Side-chain swaps in a nanobody against a phage tail terminator protein

The target was a phage tail terminator protein from Lactobacillaceae: MDFPERLVAEIRKLNLPIKTRIGNVGTDESAGFYPMPGGQVITEFMDGMKEQQLNYEYVIKSKDQDKAGDQLWAVSNFIEELDEIPSLDGSYDFEEITITSKPAQSQADEQGFFYWVVDFSAQIITYKKK

The starting nanobody, numbered sequentially along its chain, was: EVQLLESGGGEVQPGGSLRLSCAASGFTVGISLMSWYRQAPGKQREWVSVIGIRGNTNYAESVKGRFTISRDNAKNTLYLQMSSLRAEDTAVYYCAKLSIEGLELDVYWGQGTLVTVKP

The predicted pose of the binder on its target:
Amino acid sequence: MDFPERLVAEIRKLNLPIKTRIGNVGTDESAGFYPMPGGQVITEFMDGMKEQQLNYEYVIKSKDQDKAGDQLWAVSNFIEELDEIPSLDGSYDFEEITITSKPAQSQADEQGFFYWVVDFSAQIITYKKK
Amino acid sequence: EVQLLESGGGEVQPGGSLRLSCAASGFTVGISLMSWYRQAPGKQREWVSVIGIRGNTNYAESVKGRFTISRDNAKNTLYLQMSSLRAEDTAVYYCAKLSIEGLELDVYWGQGTLVTVKP
């Protein structure tokens, strides 16, 4: 199921100052998104088709609060307005992204990095291959 | 080294309250994904609640409105306030640190604390 790869490809079209990757942030300035617990199968059909809610968190680690904040709000506004995220292999159909916790900043860590974070949920339909 | 030590479990009457604590060392709770899980006898371990890096929270539907996850960054401690407890809440409760590995969450577990809701 290629939804995360398709989503990161859409985000990267924005050419934002900090490149988005799948997974956690690194030891230096970075941005990424990763799954969160509490996702659900809303409906499962006998043919293996499922309506699912997948939970994610997008995070930016940076010492530059303005750059990180601007990027996070840009990503948040962009993904909330997406109406199509097509699969390349037909493994899912996209329905919507909902922002479940608006962009906010953490306290700085001991090294002076701030973490800007937004939580979102993706509602998709997945198809059984077997 | 990641260490998690749960406490606060015990026996309680239905409708009662307990507060679980998880003292953490080897990492900073305030910038980590922290979670509670529980395991009833003979059942699989199930997710209960999570608190994110910025303090945002989420809950399993079965505990929404009854349980509150929180943290105290000065004490490097995670909490679970449980209220309106029911028999089905009887389980070993585990504190967890969620480590992000690409598209997966690896889990560091505490030893657990038993909560028993008596009839």

All structures and binding outcomes here were predicted by computation, and none was measured in an assay.

1. As a variant of the starting design, T28L/R54A was predicted to be a far stronger binder, and it became the incumbent. In CDR2, A54 kept the arginine's packing against target V117 and added target A104, suggesting that a small nonpolar residue suited this patch. Position 28 in CDR1 made no lasting contact before or after, but neither swap was tested alone.

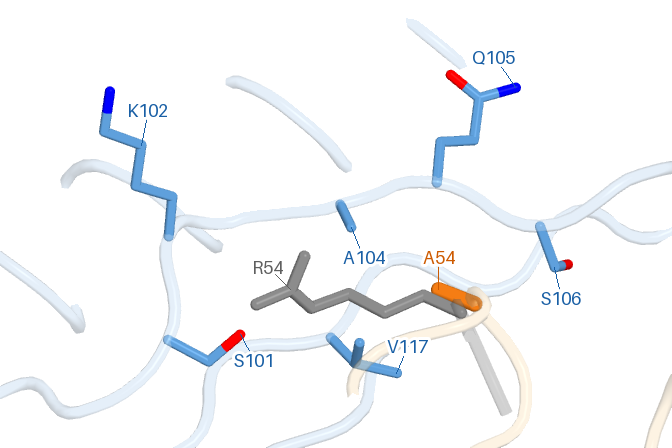
R54A near target A104 and V117, with the old side chain gray, the new one orange and target residues blue. Dashes in these pictures mark polar contacts in a single prediction; the text goes by what most predictions agree on, which may be fewer bonds.

2. Relative to the incumbent, I100F was expected to bind worse. This CDR3 residue kept target Y34 but traded target G23 and N24 for P35, while binder L105 left target P35 and M36. New contacts from binder L28, I31 and I53 apparently did not compensate.

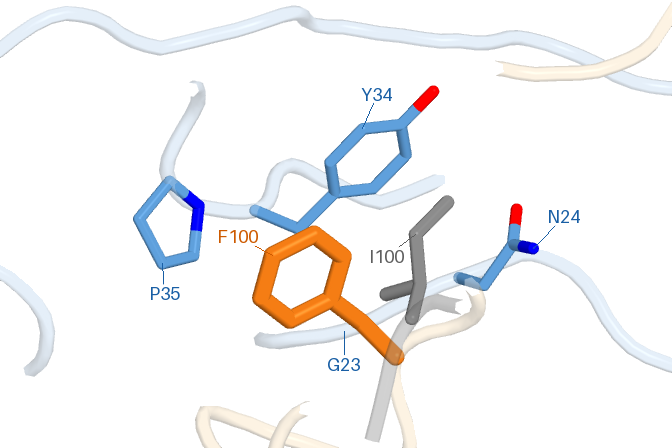
I100F beside target G23, N24, Y34 and P35.

3. G52A was computed to be unfavorable for binding. The CDR2 glycine had made no consistent contact, and the added methyl only grazed target M36 and E57. These contacts did not explain the loss.

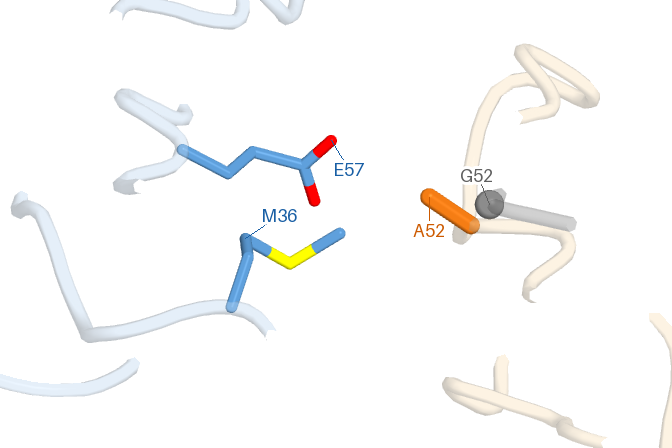
G52A with target M36 and E57.

4. The I53Q/I100V variant was dropped, with weaker predicted binding. In CDR2, position 53 exchanged packing against target Y115 for hydrogen bonds to target N24 and Y34, while V100 kept the isoleucine's partners. The new bonds may not have repaid the lost hydrophobic contact, although either swap could have been responsible.

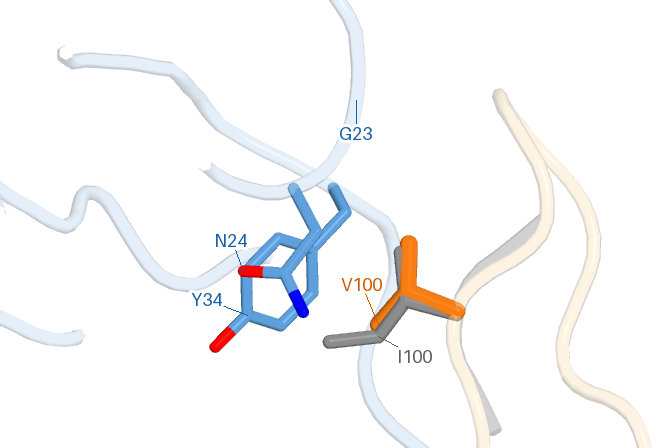
I100V near target G23, N24 and Y34.

5. The L103I/L105M swaps were about neutral for predicted affinity and were not kept. In CDR3, position 103 held target I22 but lost P4, and position 105 let go of target P35 and M36. New hydrogen bonds from the backbones of binder I100 and G102 to target N24 may have offset this.

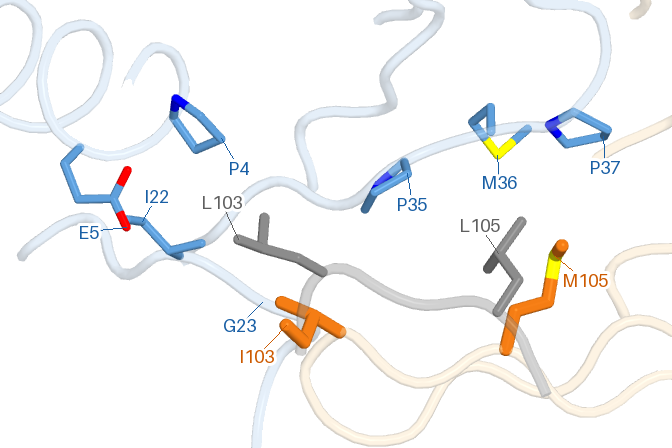
L103I/L105M with target P4, I22, P35 and M36.

6. V50N was modelled as about as effective a binder as the incumbent, which stayed. The CDR2 valine had rested on target M36 and P37, whereas the polar asparagine only brushed them. A new hydrogen bond from binder N58 to target D119 possibly made up the difference.

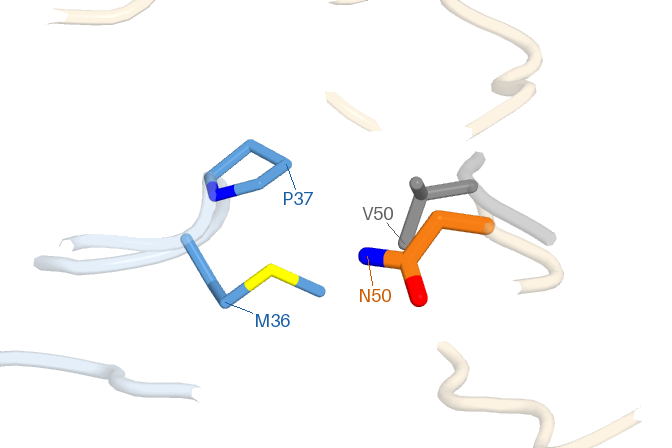
V50N beside target M36 and P37.

7. Compared with the incumbent, G102L was expected to bind worse. The CDR3 glycine had lightly touched target G23, Y34 and P35, but leucine found no stable partner. Glycine allows backbone shapes that other residues disfavor, and the loop may have needed one.

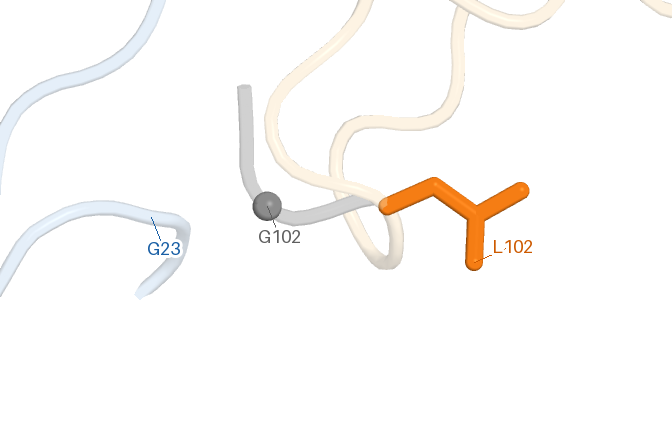
G102L near target G23.

8. N56K/L103K was highly unfavorable for predicted binding. In CDR2, K56 replaced hydrogen bonds to target E57 and D119 with one to target S101 and a salt bridge to D119. K103 kept target P4, bonded to the backbone of target M1 and formed a salt bridge with target E5, but lost target I22. Stripping water from charged groups is costly, which may have outweighed the new pairings.

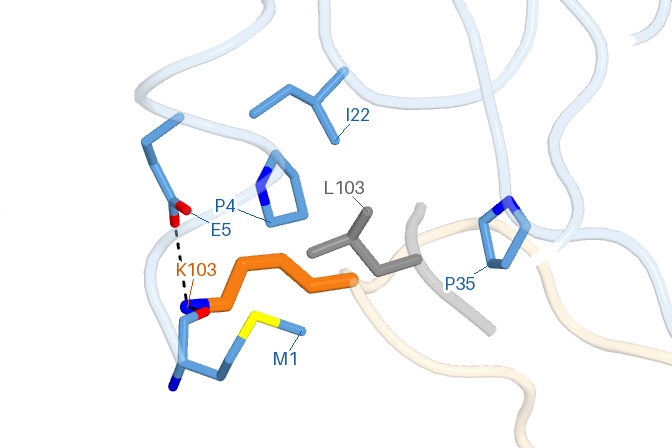
L103K with target M1, P4, E5 and I22.

9. The L33S variant was discarded, with far weaker computed binding. The CDR1 leucine had packed against target M36, while serine only skimmed target Y34, M36 and E57. Binder I100 also lost target G23, and binder L105 lost target P35 and M36, so the leucine's nonpolar bulk probably supported neighboring contacts too.

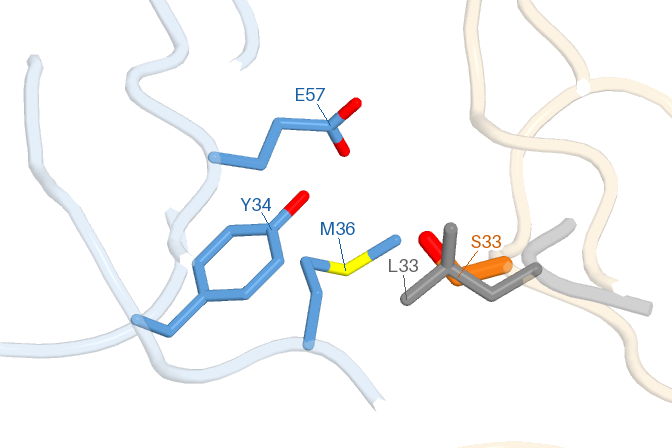
L33S beside target Y34, M36 and E57.

10. The I100Y swap enhanced predicted affinity and was carried forward. Like phenylalanine, tyrosine lay against target Y34 and P35, but it also held target N24 through backbone hydrogen bonds, which may have made the difference. The nanobody shifted on the target, bringing its L28, G30 and I31 to target D109, S106 and Y115, respectively. Binder L105 lost its packing, and binder N56 its bond to target E57.

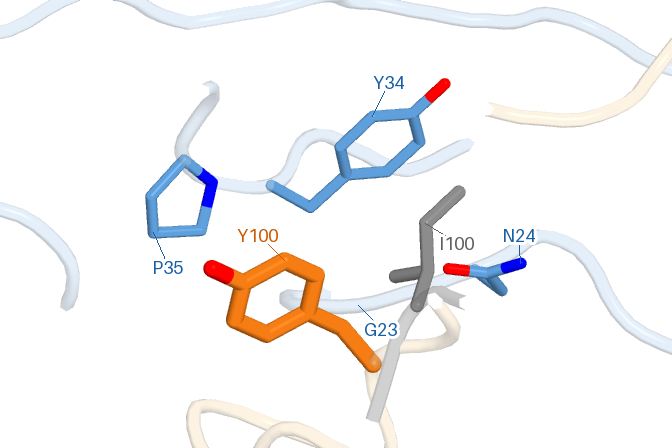
I100Y with target G23, N24, Y34 and P35.

11. As a variant of the new incumbent, N56S was predicted to bind about equally well and was not adopted. Serine gave up packing against target D119 and a hydrogen bond to the backbone of target T100. It kept the hydrogen bond to D119, which seemed sufficient for a small polar residue here.

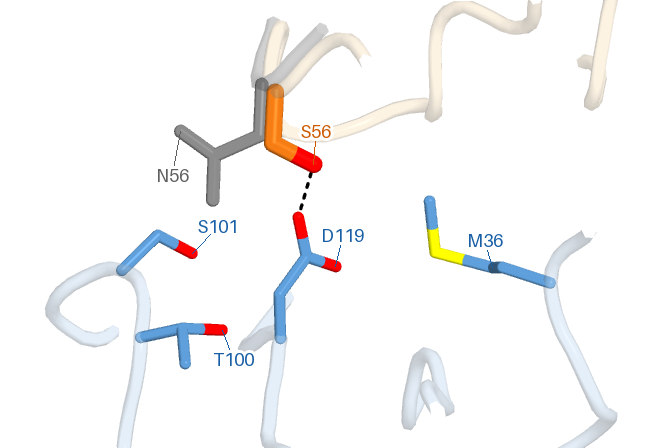
N56S near target T100 and D119.

12. Against the incumbent, Y100W was expected to bind far worse. Tryptophan still covered target Y34 and P35 and bonded to the P35 backbone, but the bonds to target N24 disappeared. So did those from the backbones of binder G30 and I53 to target S106 and E57, suggesting that the larger ring disturbed the wider fit.

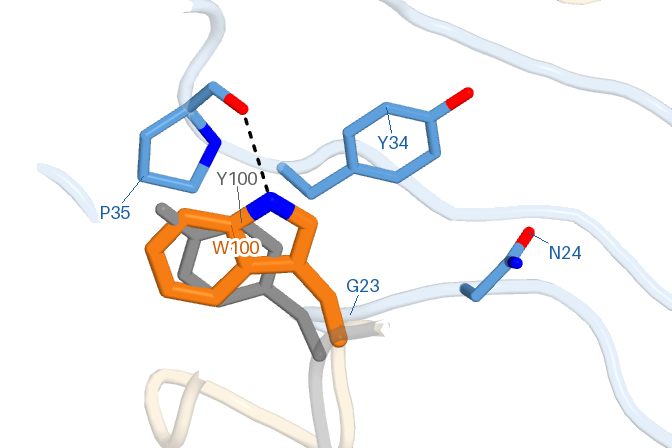
Y100W beside target G23, N24, Y34 and P35.

13. G52A, tried again with Y100 present, was computed to be favorable and joined the incumbent. Where glycine had only grazed target M36 and E57, alanine now packed against M36. Binder Y100 gained a hydrogen bond to the backbone of target P35, though binder I53 lost target V59. The shift that came with Y100 had probably given the methyl a better position than in variant 3.

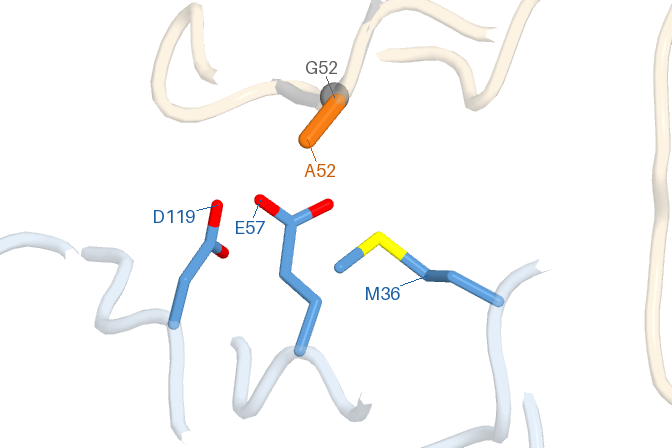
G52A with target M36, E57 and D119.

14. The Y100L variant was rejected, with far weaker modelled binding. Leucine stayed against target Y34 and P35 but lost target G23 and the hydrogen bonds to target N24 and P35. Binder L28, I31 and A52 also lost packing. Nonpolar contact alone apparently could not replace the tyrosine.

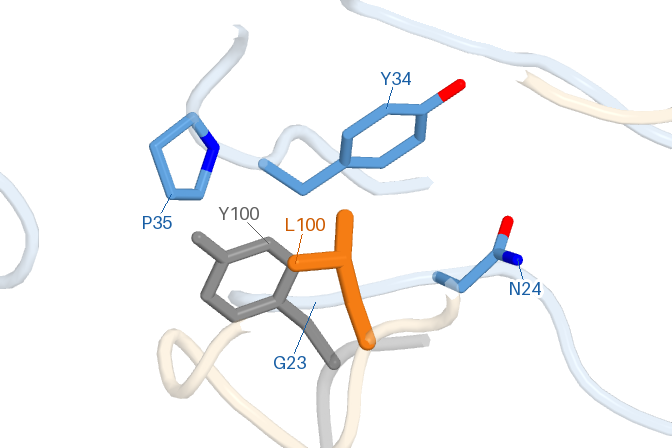
Y100L near target G23, N24, Y34 and P35.

15. The L28Y/A52V swaps greatly reduced predicted affinity. Y28 kept target D109 and added packing and a hydrogen bond with target E110. V52 reached target E57 as well as M36, but binder L33 lost its hold on M36. The branched valine may have crowded out that leucine, although the pairing left the cause uncertain.

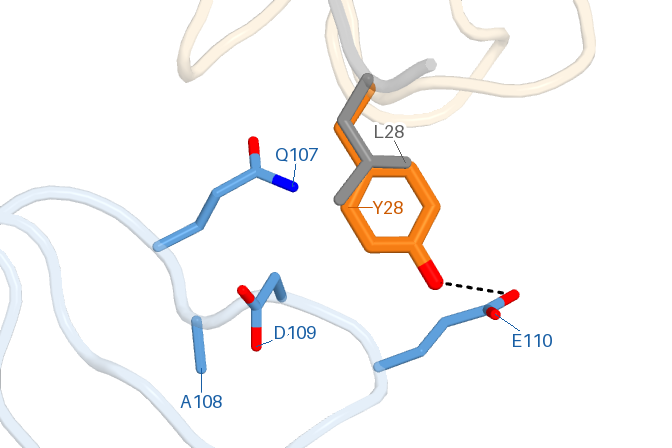
L28Y beside target Q107, A108, D109 and E110.

16. Relative to the incumbent, S99D/Y100S was expected to bind worse. In CDR3, D99 turned a faint contact with target N24 into a hydrogen bond. S100 retained backbone bonding to N24 and packing against target Y34, but lost target G23 and P35. The added bond probably could not make up for the missing ring.

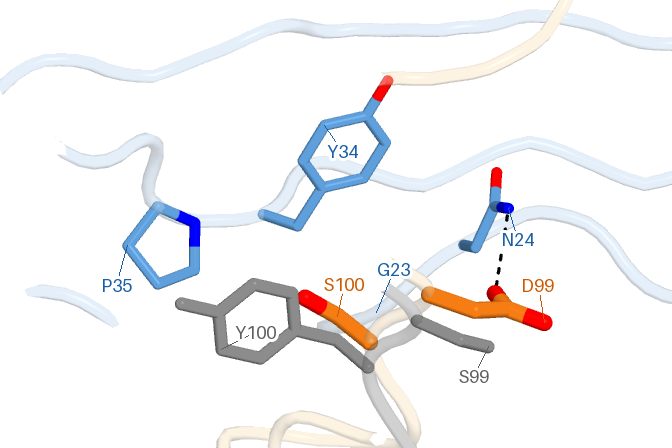
S99D/Y100S with target G23, N24, Y34 and P35.

17. V50A/L98V was unfavorable for computed binding. A50 still touched target P37, but the shorter V98 in CDR3 no longer reached it. Binder N58 and Y100 also lost their hydrogen bonds to the backbones of target G38 and P35. Trimming both side chains likely loosened the fit around P37.

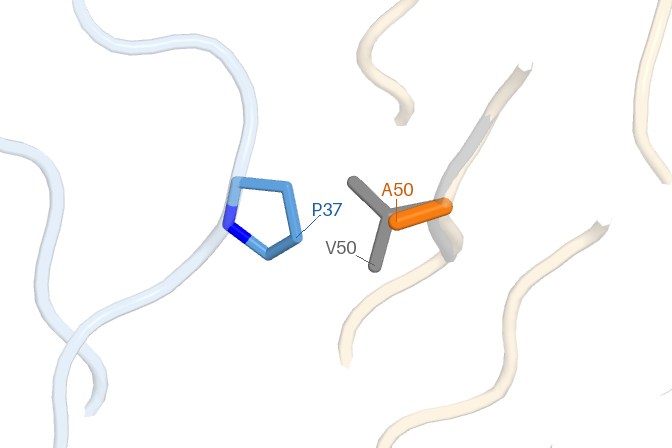
V50A near target P37.

The best design overall was variant 13, carrying T28L/G52A/R54A/I100Y. It was predicted to bind far better than the start, and its interface was modelled with confidence.

Its sequence was: EVQLLESGGGEVQPGGSLRLSCAASGFLVGISLMSWYRQAPGKQREWVSVIAIAGNTNYAESVKGRFTISRDNAKNTLYLQMSSLRAEDTAVYYCAKLSYEGLELDVYWGQGTLVTVKP

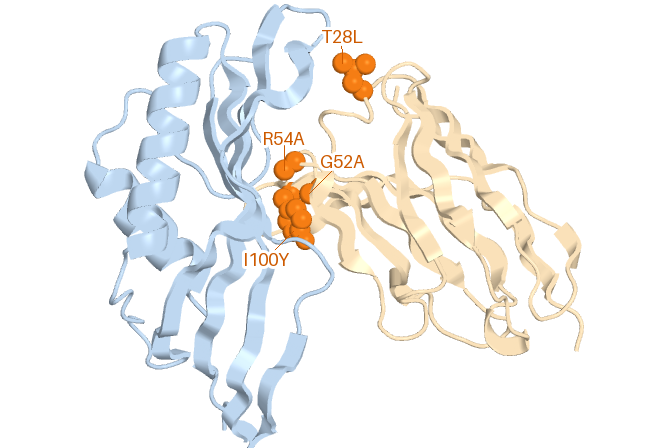
The whole final complex, with the target pale blue, the binder pale orange and the side chains of T28L/G52A/R54A/I100Y as orange spheres.

Against this target, the predictions favored close nonpolar packing along target Y34 to G38. On the binder, L33 and A52 met target M36, while W47, V50 and L98 surrounded target P37. Position 50 tolerated asparagine, and alanine at 52 helped only once Y100 was present. Tyrosine was the preferred residue at binder position 100, where it combined ring packing against target Y34 and P35 with backbone bonding to target N24. Nearby, binder G102 bonded to the backbone of target I22, and binder L103 covered target P4 and I22.

Along the target's strands, the favored design placed nonpolar I53 and small A54 against target V117, with their backbones bonded to target E57. Either asparagine or serine at binder position 56 served for target D119. The predictions argued against serine at binder position 33, leucine at 102, and phenylalanine, tryptophan or leucine at 100. They also disfavored the paired swaps that put lysines at 56 and 103, enlarged 28 and 52, or trimmed 50 and 98. New hydrogen bonds and salt bridges were often a poor trade for existing packing.